# A nanobody against a RelE/ParE family toxin

Our target is a RelE/ParE family toxin from a type II toxin-antitoxin system in Cytophagales, possibly a single domain of the protein. The site combines an N-terminal strand with a neighbouring helical surface that is both hydrophobic and acidic.

Target sequence: MTDIYFSQEAEQQLEEIVNYLSENWSEQVKINFLALLADKLQLIVQMPEMYRRSEKREGLRECVLNRQTVLYYKTTPDSIEVVALLSARRGPDE

Starting nanobody: QVQLVESGGGLVQAGGSLRLSCAASGRTSSIRIMGWFRQAPGKEREFVAAISWRIGMTYYADSVKGRFTISRDNAKNTVYLQMNSLKPEDTAVYYCAAARLLLFSFSVSSFDYWGQGTQVTVSS

In silico complex, binder last:
């Protein structure tokens, strides 16, 4: 049985993203992001090793959610921990 | 520790509605997600709905989507389950549950705290 959960830091990062989207874009953008997140988490539960290992963060796998956000997670035999939700690299400053 | 107390169960005719409540007390700051499970006679306890404590994300079993709504009141440390369009197959003991981790998979073993249960009976 594989459980999936968020670390405290990942939960805080998710809260920050959700608040940012709601305040700076719209409720619909927030809803769309959460749906995308749920879809990706379902895939990870079904195939924990489908996403590539991170070169930057040893021991973690990375799942690109969208152009803005990368989800980092690790697997054990019994669980999957979402360790972080961090900014994807962006282009040059404008 | 955390204590959970359910209320609002009862007997209702098919097509009717009930609202369950679950009040949390004790070390409630440790709670990350709360939800509801149910157990019909002769069946295993199954997930019904959950809501994340800080973010307010909601999750529903397919069998209840569109009919049940979970919500929370942070000031009262309480979650609610509004059950509409009830069917006889919704008859079960409903258990409130809470976890110290923000979960995305909702197995019985993932939840840390449980209420005593409240009976919901839907007659045809």
């Amino acid at each position: 049985m594989t459980d999936i959960y968020f670390s405290q830091e990942a939960e805080q990062q998710l809260e920050e993203i959700v608040n940012y989207l709601s305040e700076n874009w719209s409720e619909q953008v927030k809803i769309n992001f959460l749906a995308l997140l749920a879809d990706k988490l379902q895939l990870i539960v079904q195939m924990p090793e489908m996403y590539r290992r991170s070169e930057k963060r040893e021991g973690l796998r990375e799942c690109v959610l969208n152009r803005q956000t990368v989800l980092y997670y690790k697997t054990t035999p019994d669980s999957i921990e979402v360790v972080a939700l961090l900014s994807a690299r962006r282009g040059p400053d404008e | 520790q955390v204590q959970l107390v359910e209320s609002g169960g009862g007997l209702v005719q098919a097509g009717g509605s009930l609202r369950l409540s679950c009040a949390a007390s004790g070390r409630t700051s440790s709670i990350r997600i709360m939800g509801w499970f149910r157990q019909a006679p002769g069946k295993e306890r199954e997930f019904v709905a959950a809501i994340s404590w800080r973010i307010g994300m909601t999750y529903y079993a397919d069998s209840v989507k569109g009919r049940f709504t979970i919500s929370r009141d942070n000031a009262k440390n309480t979650v609610y389950l509004q059950m509409n369009s009830l069917k006889p197959e919704d008859t079960a003991v409903y258990y409130c549950a809470a976890a110290r981790l923000l979960l995305f998979s909702f197995s019985v073993s993932s939840f840390d705290y449980w209420g005593q249960g409240t009976q919901v009976t839907v007659s045809s």

All structures and binding effects here are computed, not measured in a laboratory. Numbering is sequential along each chain, not by an antibody scheme.

At the start, the binder's CDR3 loop lies along the strand, with its Leu102 and Phe104 making backbone hydrogen bonds to target Phe6 and Ile4. CDR1 and CDR2 meet the helices. Each variant is built on, and compared with, the best design so far, our baseline.

## The strand edge and the acidic helix

We begin with Phe104→Thr and Ser105→Ala, a large predicted loss. Binder Phe104 rests against target Ile4, Ala38, Leu41 and Gln42, while binder Ser105 hydrogen-bonds to the Ile4 backbone. The variant lacks both ring and hydroxyl, and has no reliable pose.

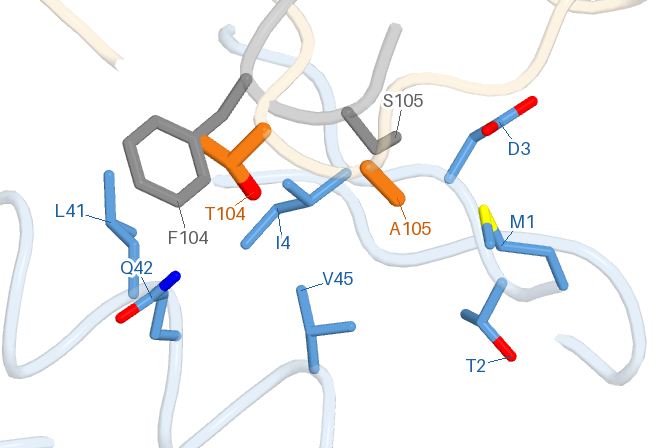
Phe104→Thr and Ser105→Ala near target Asp3, Ile4, Leu41 and Gln42, with old side chains gray, new ones orange and target residues blue. Here and below, any dashes link polar atoms that lie close in one sampled model; a bond that most other predictions lack is treated as absent in the text.

Arg54→Ser with Ser107→Gly ranks lower. Binder position 54 trades a salt bridge to target Glu15 for a hydrogen bond to Glu11, and position 107 gives up its hydrogen bond to target Asp3. Either could matter.

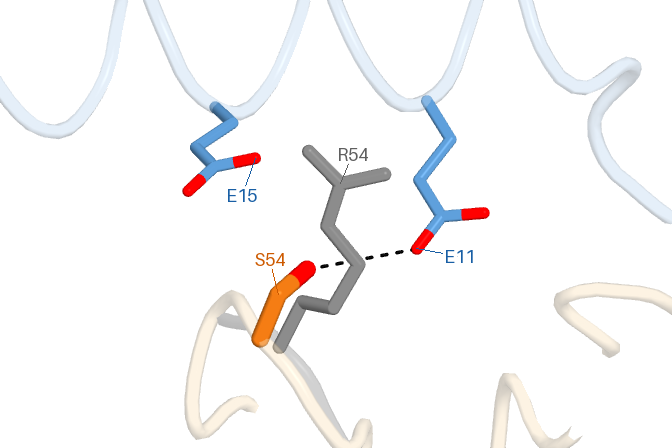
Arg54→Ser beside target Glu11 and Glu15.

For Ser29→Phe with Ser105→Arg, the predicted effect is negative. Binder Ser29 has no stable contact to lose, whereas Ser105 sits against target Asp3. Arginine might seem to suit that acid, but the variant's placement is too uncertain to say.

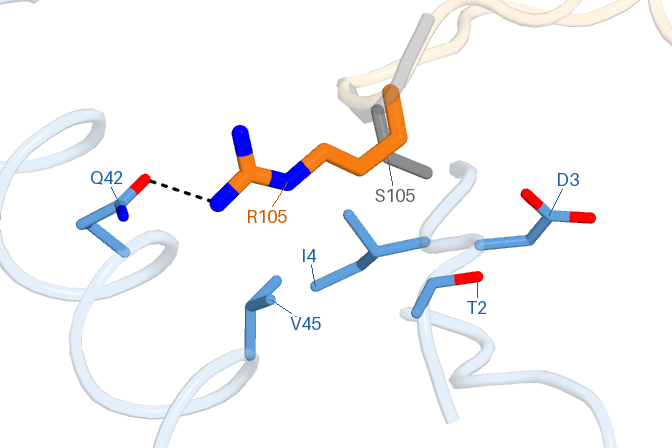
Ser105→Arg near target Asp3, Ile4 and Val45.

Leu103→Phe, on its own, comes out behind in the prediction. The leucine only grazes target Ile4 and Tyr5, and no dependable pose emerges with the ring, so the contacts leave this unexplained.

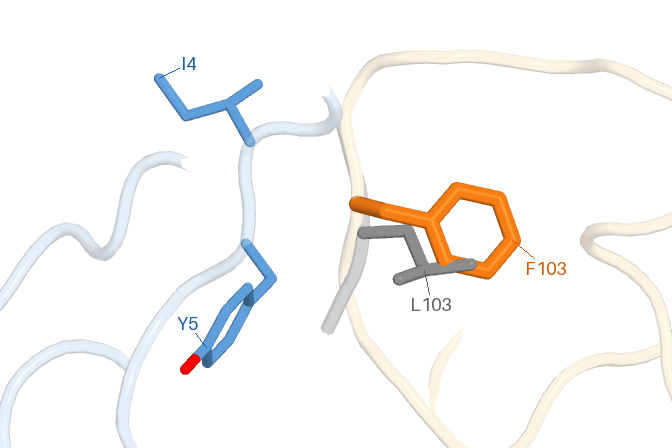
Leu103→Phe next to target Ile4 and Tyr5.

Arg54→Gly is a predicted loss. The new pose is uncertain, but glycine cannot make the salt bridge to target Glu15. Together with the serine result, this suggests that the charge pair is useful.

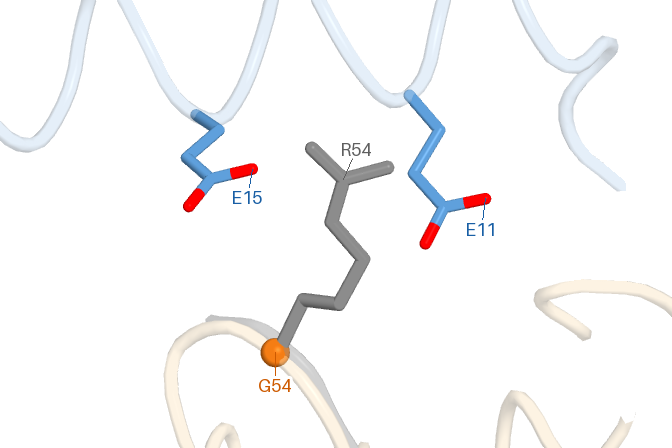
Arg54→Gly with target Glu11 and Glu15.

Met57→Val with Phe104→Pro ranks far lower. Binder Met57 normally touches target Leu34, and we have no trustworthy pose for the variant. Proline lacks both a phenyl ring and a backbone NH, which probably suits strand pairing poorly.

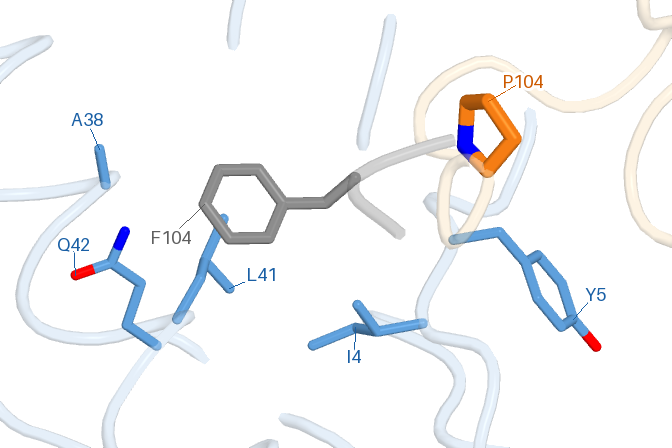
Phe104→Pro, laid onto the earlier design's pose, near target Ile4, Ala38, Leu41 and Gln42.

## CDR3 and its surroundings

Next, Phe111→Tyr brings a large predicted gain and becomes the baseline. Neither ring holds a steady contact with the target. Elsewhere, binder Met57 moves from target Leu34 to Leu37, Ala38 and Leu41, while binder Ile55 leaves target Val18 and binder Ser105 loses its bond to the target backbone. The added hydroxyl may influence how CDR3 sits, though the contacts do not establish this.

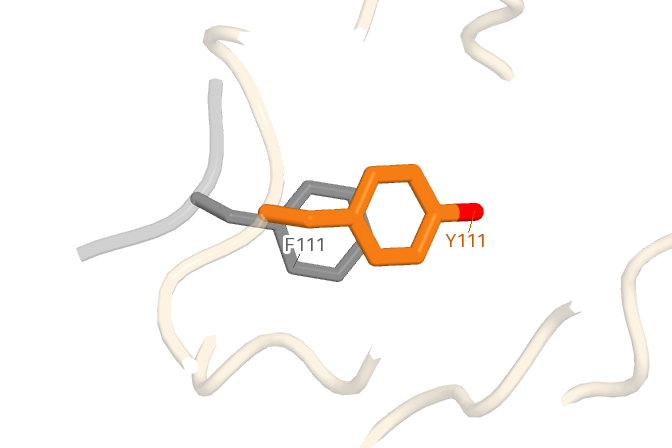
Phe111→Tyr, with no target residue close enough to draw.

Ile55→Met with Phe104→Arg comes out far behind in the prediction. Binder Ile55 covers target Leu14, Glu15 and Leu34, and the Phe104 ring now reaches target Val45 too. The variant cannot be placed reliably, but a charge seems ill suited to the ring's largely nonpolar surroundings.

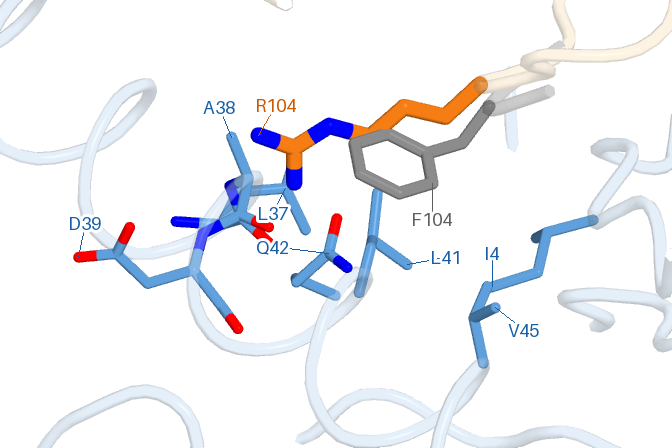
Phe104→Arg, laid onto the earlier design's pose, among target Ile4, Ala38, Leu41 and Val45.

With Phe104→Val and Ser105→Arg, the predicted effect is strongly negative. The valine keeps the backbone bond to target Ile4 and touches Phe6 and Leu41, but misses Ala38, Gln42 and Val45. The arginine abandons target Asp3 for Met1 and Val45. Opposite charges nearby do not guarantee a salt bridge.

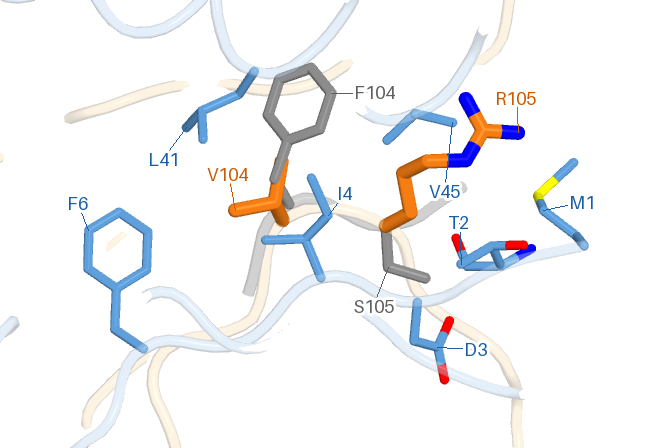
Phe104→Val and Ser105→Arg with target Met1, Asp3, Ile4, Phe6, Leu41 and Val45.

Leu103→Tyr with Ser105→Arg is a large predicted loss. In the baseline, these positions lean on target Tyr5 and hydrogen-bond to target Asp3, respectively. Larger residues may crowd the strand, although no clear pose confirms it.

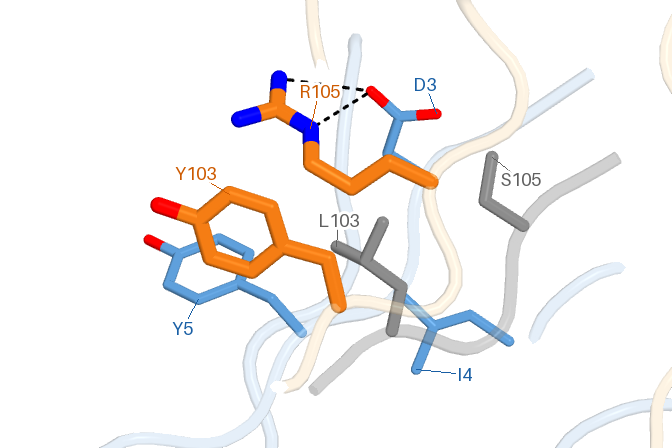
Leu103→Tyr and Ser105→Arg along target Asp3, Ile4 and Tyr5.

Leu102→Met with Phe106→Gly ranks higher, and we carry both forward. Methionine preserves the backbone bond to target Phe6 and the packing against Phe6 and Glu11. Position 106 gives up target Gln42 and only brushes Met1 and Asp3. Binder Phe47 now reaches target Met1, binder Ile55 regains target Val18, and the binder's Phe104 ring exchanges its earlier packing for target Phe6. Removing bulk may let the surfaces settle together, but we cannot credit either replacement alone.

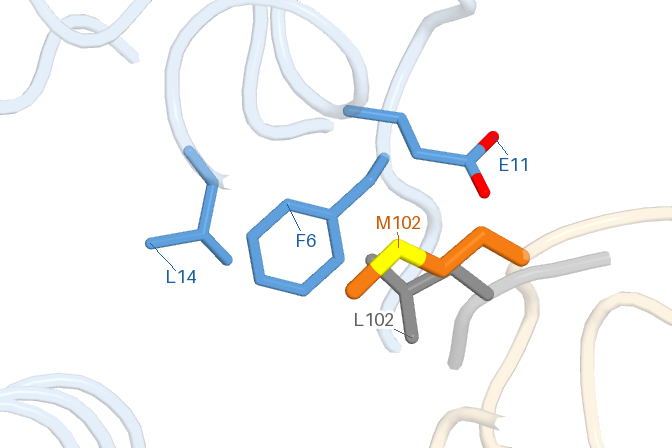
Leu102→Met beside target Phe6, Glu11 and Leu14.

Phe104→Val, now by itself, ranks far lower. The backbone bond to target Ile4 survives, but packing against target Phe6 disappears, and binder Phe47 and Tyr59 lose target Met1. Strand pairing is apparently not enough: the side chain counts too.

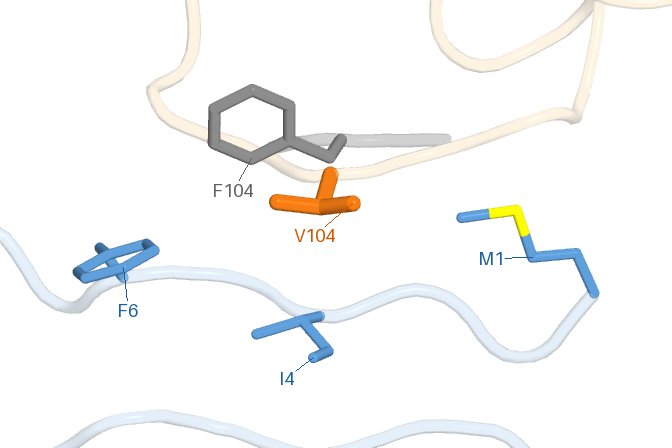
Phe104→Val near target Met1, Ile4 and Phe6.

## The helical face and the N-terminus

The prediction puts Ile55→Val with Ser105→Arg far behind. The shorter valine keeps target Leu14 and Glu15 but loses Val18 and Leu34. The arginine no longer hydrogen-bonds to target Asp3, and the whole binder shifts, so the cause may lie at either position.

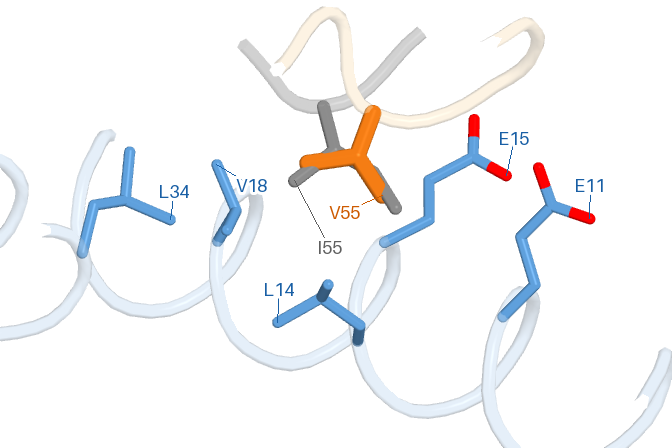
Ile55→Val facing target Leu14, Glu15, Val18 and Leu34.

Met57→Gln with Phe104→Leu gives a large predicted loss and no settled pose. Binder Met57 lies against target Phe6, Leu37, Ala38 and Leu41, a greasy patch that probably offers an amide little. The ring at position 104 also goes.

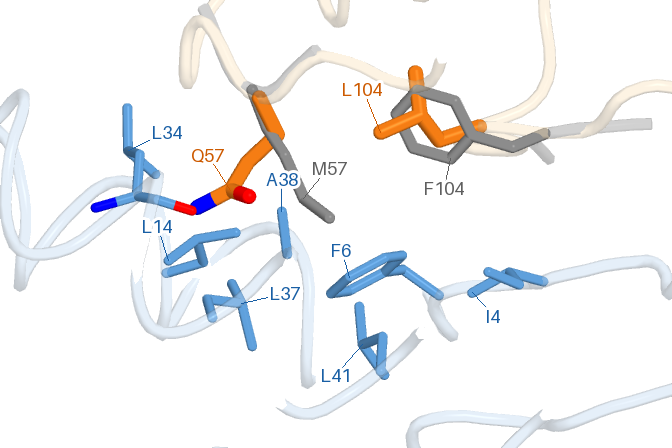
Met57→Gln and Phe104→Leu, laid onto the earlier design's pose, near target Phe6, Leu37, Ala38 and Leu41.

For Leu103→Met with Phe104→Glu, the predicted effect is sharply negative. The original pair covers target Asp3, Tyr5 and Phe6. The new arrangement is uncertain, but placing a carboxylate against Phe6 would plausibly be costly.

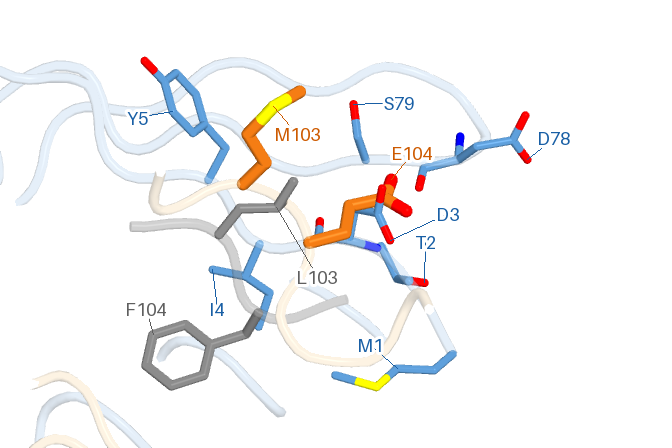
Leu103→Met and Phe104→Glu, laid onto the earlier design's pose, by target Asp3, Ile4 and Tyr5.

Gly106→Leu ranks far lower. Where glycine only skims target Met1, leucine presses against it, and binder Phe47 and Tyr59 both lose that residue. A side chain here seems to obstruct other packing, consistent with the predicted gain when Phe106 is removed.

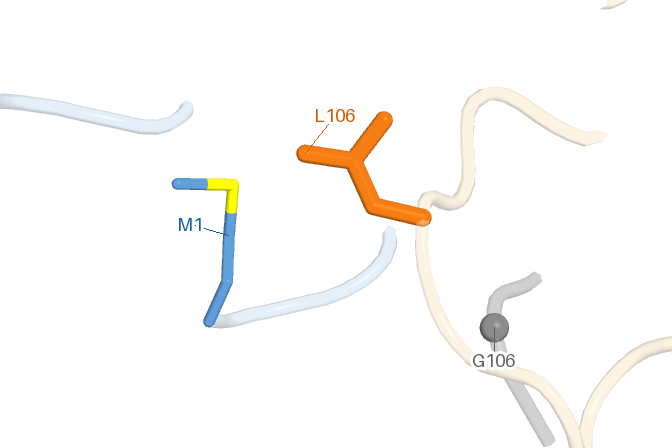
Gly106→Leu next to target Met1.

Leu103→Asp with Phe104→Leu comes out well behind in the prediction, without a credible pose. The pair replaces the packing partners of target Tyr5 and Phe6, and may bring a negative charge near target Asp3.

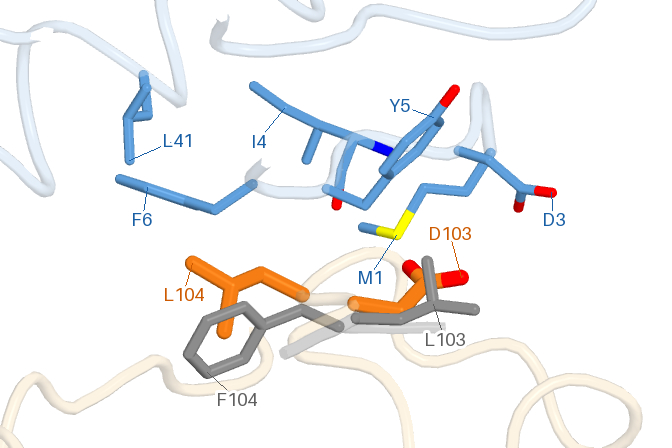
Leu103→Asp and Phe104→Leu along target Asp3, Ile4, Tyr5 and Phe6.

Gly56→Arg with Gly106→Glu is a large predicted loss. Position 56 hardly meets target Leu34 before or after. The glutamate lies against target Met1, and binder Phe47 loses that contact, echoing the leucine result. Binder Tyr59 also leaves target Ile4.

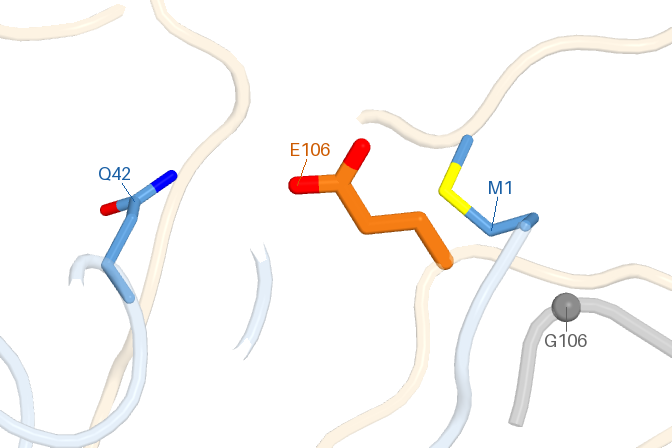
Gly106→Glu near target Met1 and Gln42.

Met57→Leu with Leu101→Arg comes out ahead in the prediction, and both are kept. Leucine retains target Phe6, Leu37 and Ala38 and swaps Leu41 for Leu34, so the patch stays under a nonpolar side chain. Position 101 only grazes target Tyr5 either way. Binder Tyr60 gains a backbone hydrogen bond to target Gln42, and binder Phe104 regains packing on target Ile4. The two replacements' contributions cannot be separated.

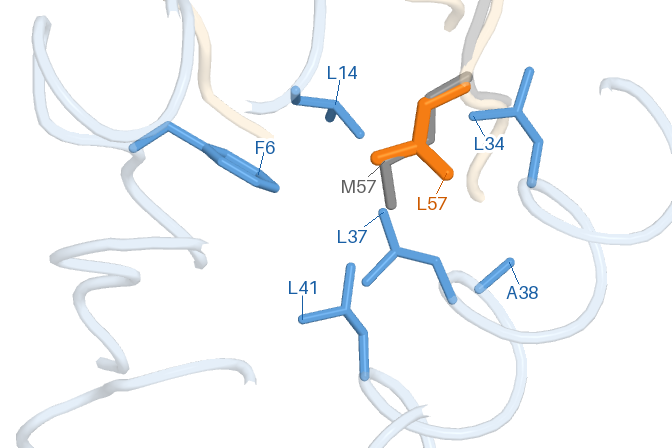
Met57→Leu against target Phe6, Leu34, Leu37 and Ala38.

## The whole interface

That variant is the best overall, carrying Met57→Leu, Leu101→Arg, Leu102→Met, Phe106→Gly and Phe111→Tyr. It ranks far higher than the start, and its modelled interface is confident.

Final nanobody: QVQLVESGGGLVQAGGSLRLSCAASGRTSSIRIMGWFRQAPGKEREFVAAISWRIGLTYYADSVKGRFTISRDNAKNTVYLQMNSLKPEDTAVYYCAAARRMLFSGSVSSYDYWGQGTQVTVSS

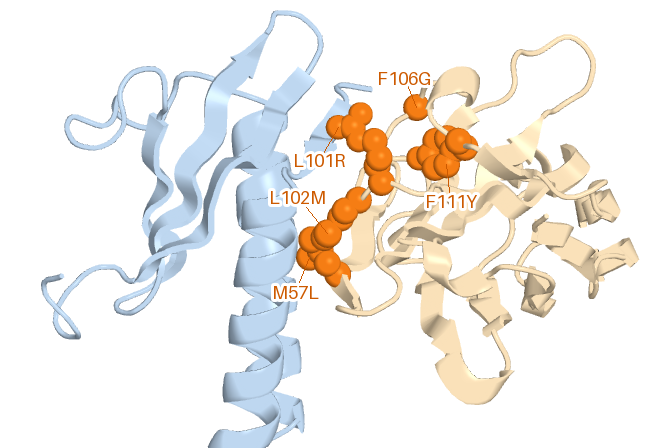
The final complex, with the target pale blue, the binder pale orange and side chains that differ from the start as orange spheres.

So what does this target want? The predictions favor a CDR3 that pairs with its strand, through backbone bonds from binder positions 102 and 104 to target Phe6 and Ile4. They favor methionine or leucine at 102, leucine at 103 against target Tyr5, and above all phenylalanine at 104. Serine at 105 and glycine at 106 engage target Asp3 while apparently leaving room for binder Phe47 and Tyr59 around target Met1. Tyrosine is preferred at 111, away from the interface.

On the helices, the predictions favor nonpolar side chains: isoleucine at 55 against target Leu14 and Val18, and leucine or methionine at 57 over target Phe6, Leu37 and Ala38. Positive charges complete the modelled interface, with binder Arg32, Arg54 and Lys65 meeting target Glu11, Glu15 and Asp39, although only Arg54 is tested.

They disfavor losing the ring at 104 or the arginine at 54, adding bulk at 106, and placing an aromatic residue at 103. Arginine at 105 also looks best avoided, though it never appears without another replacement.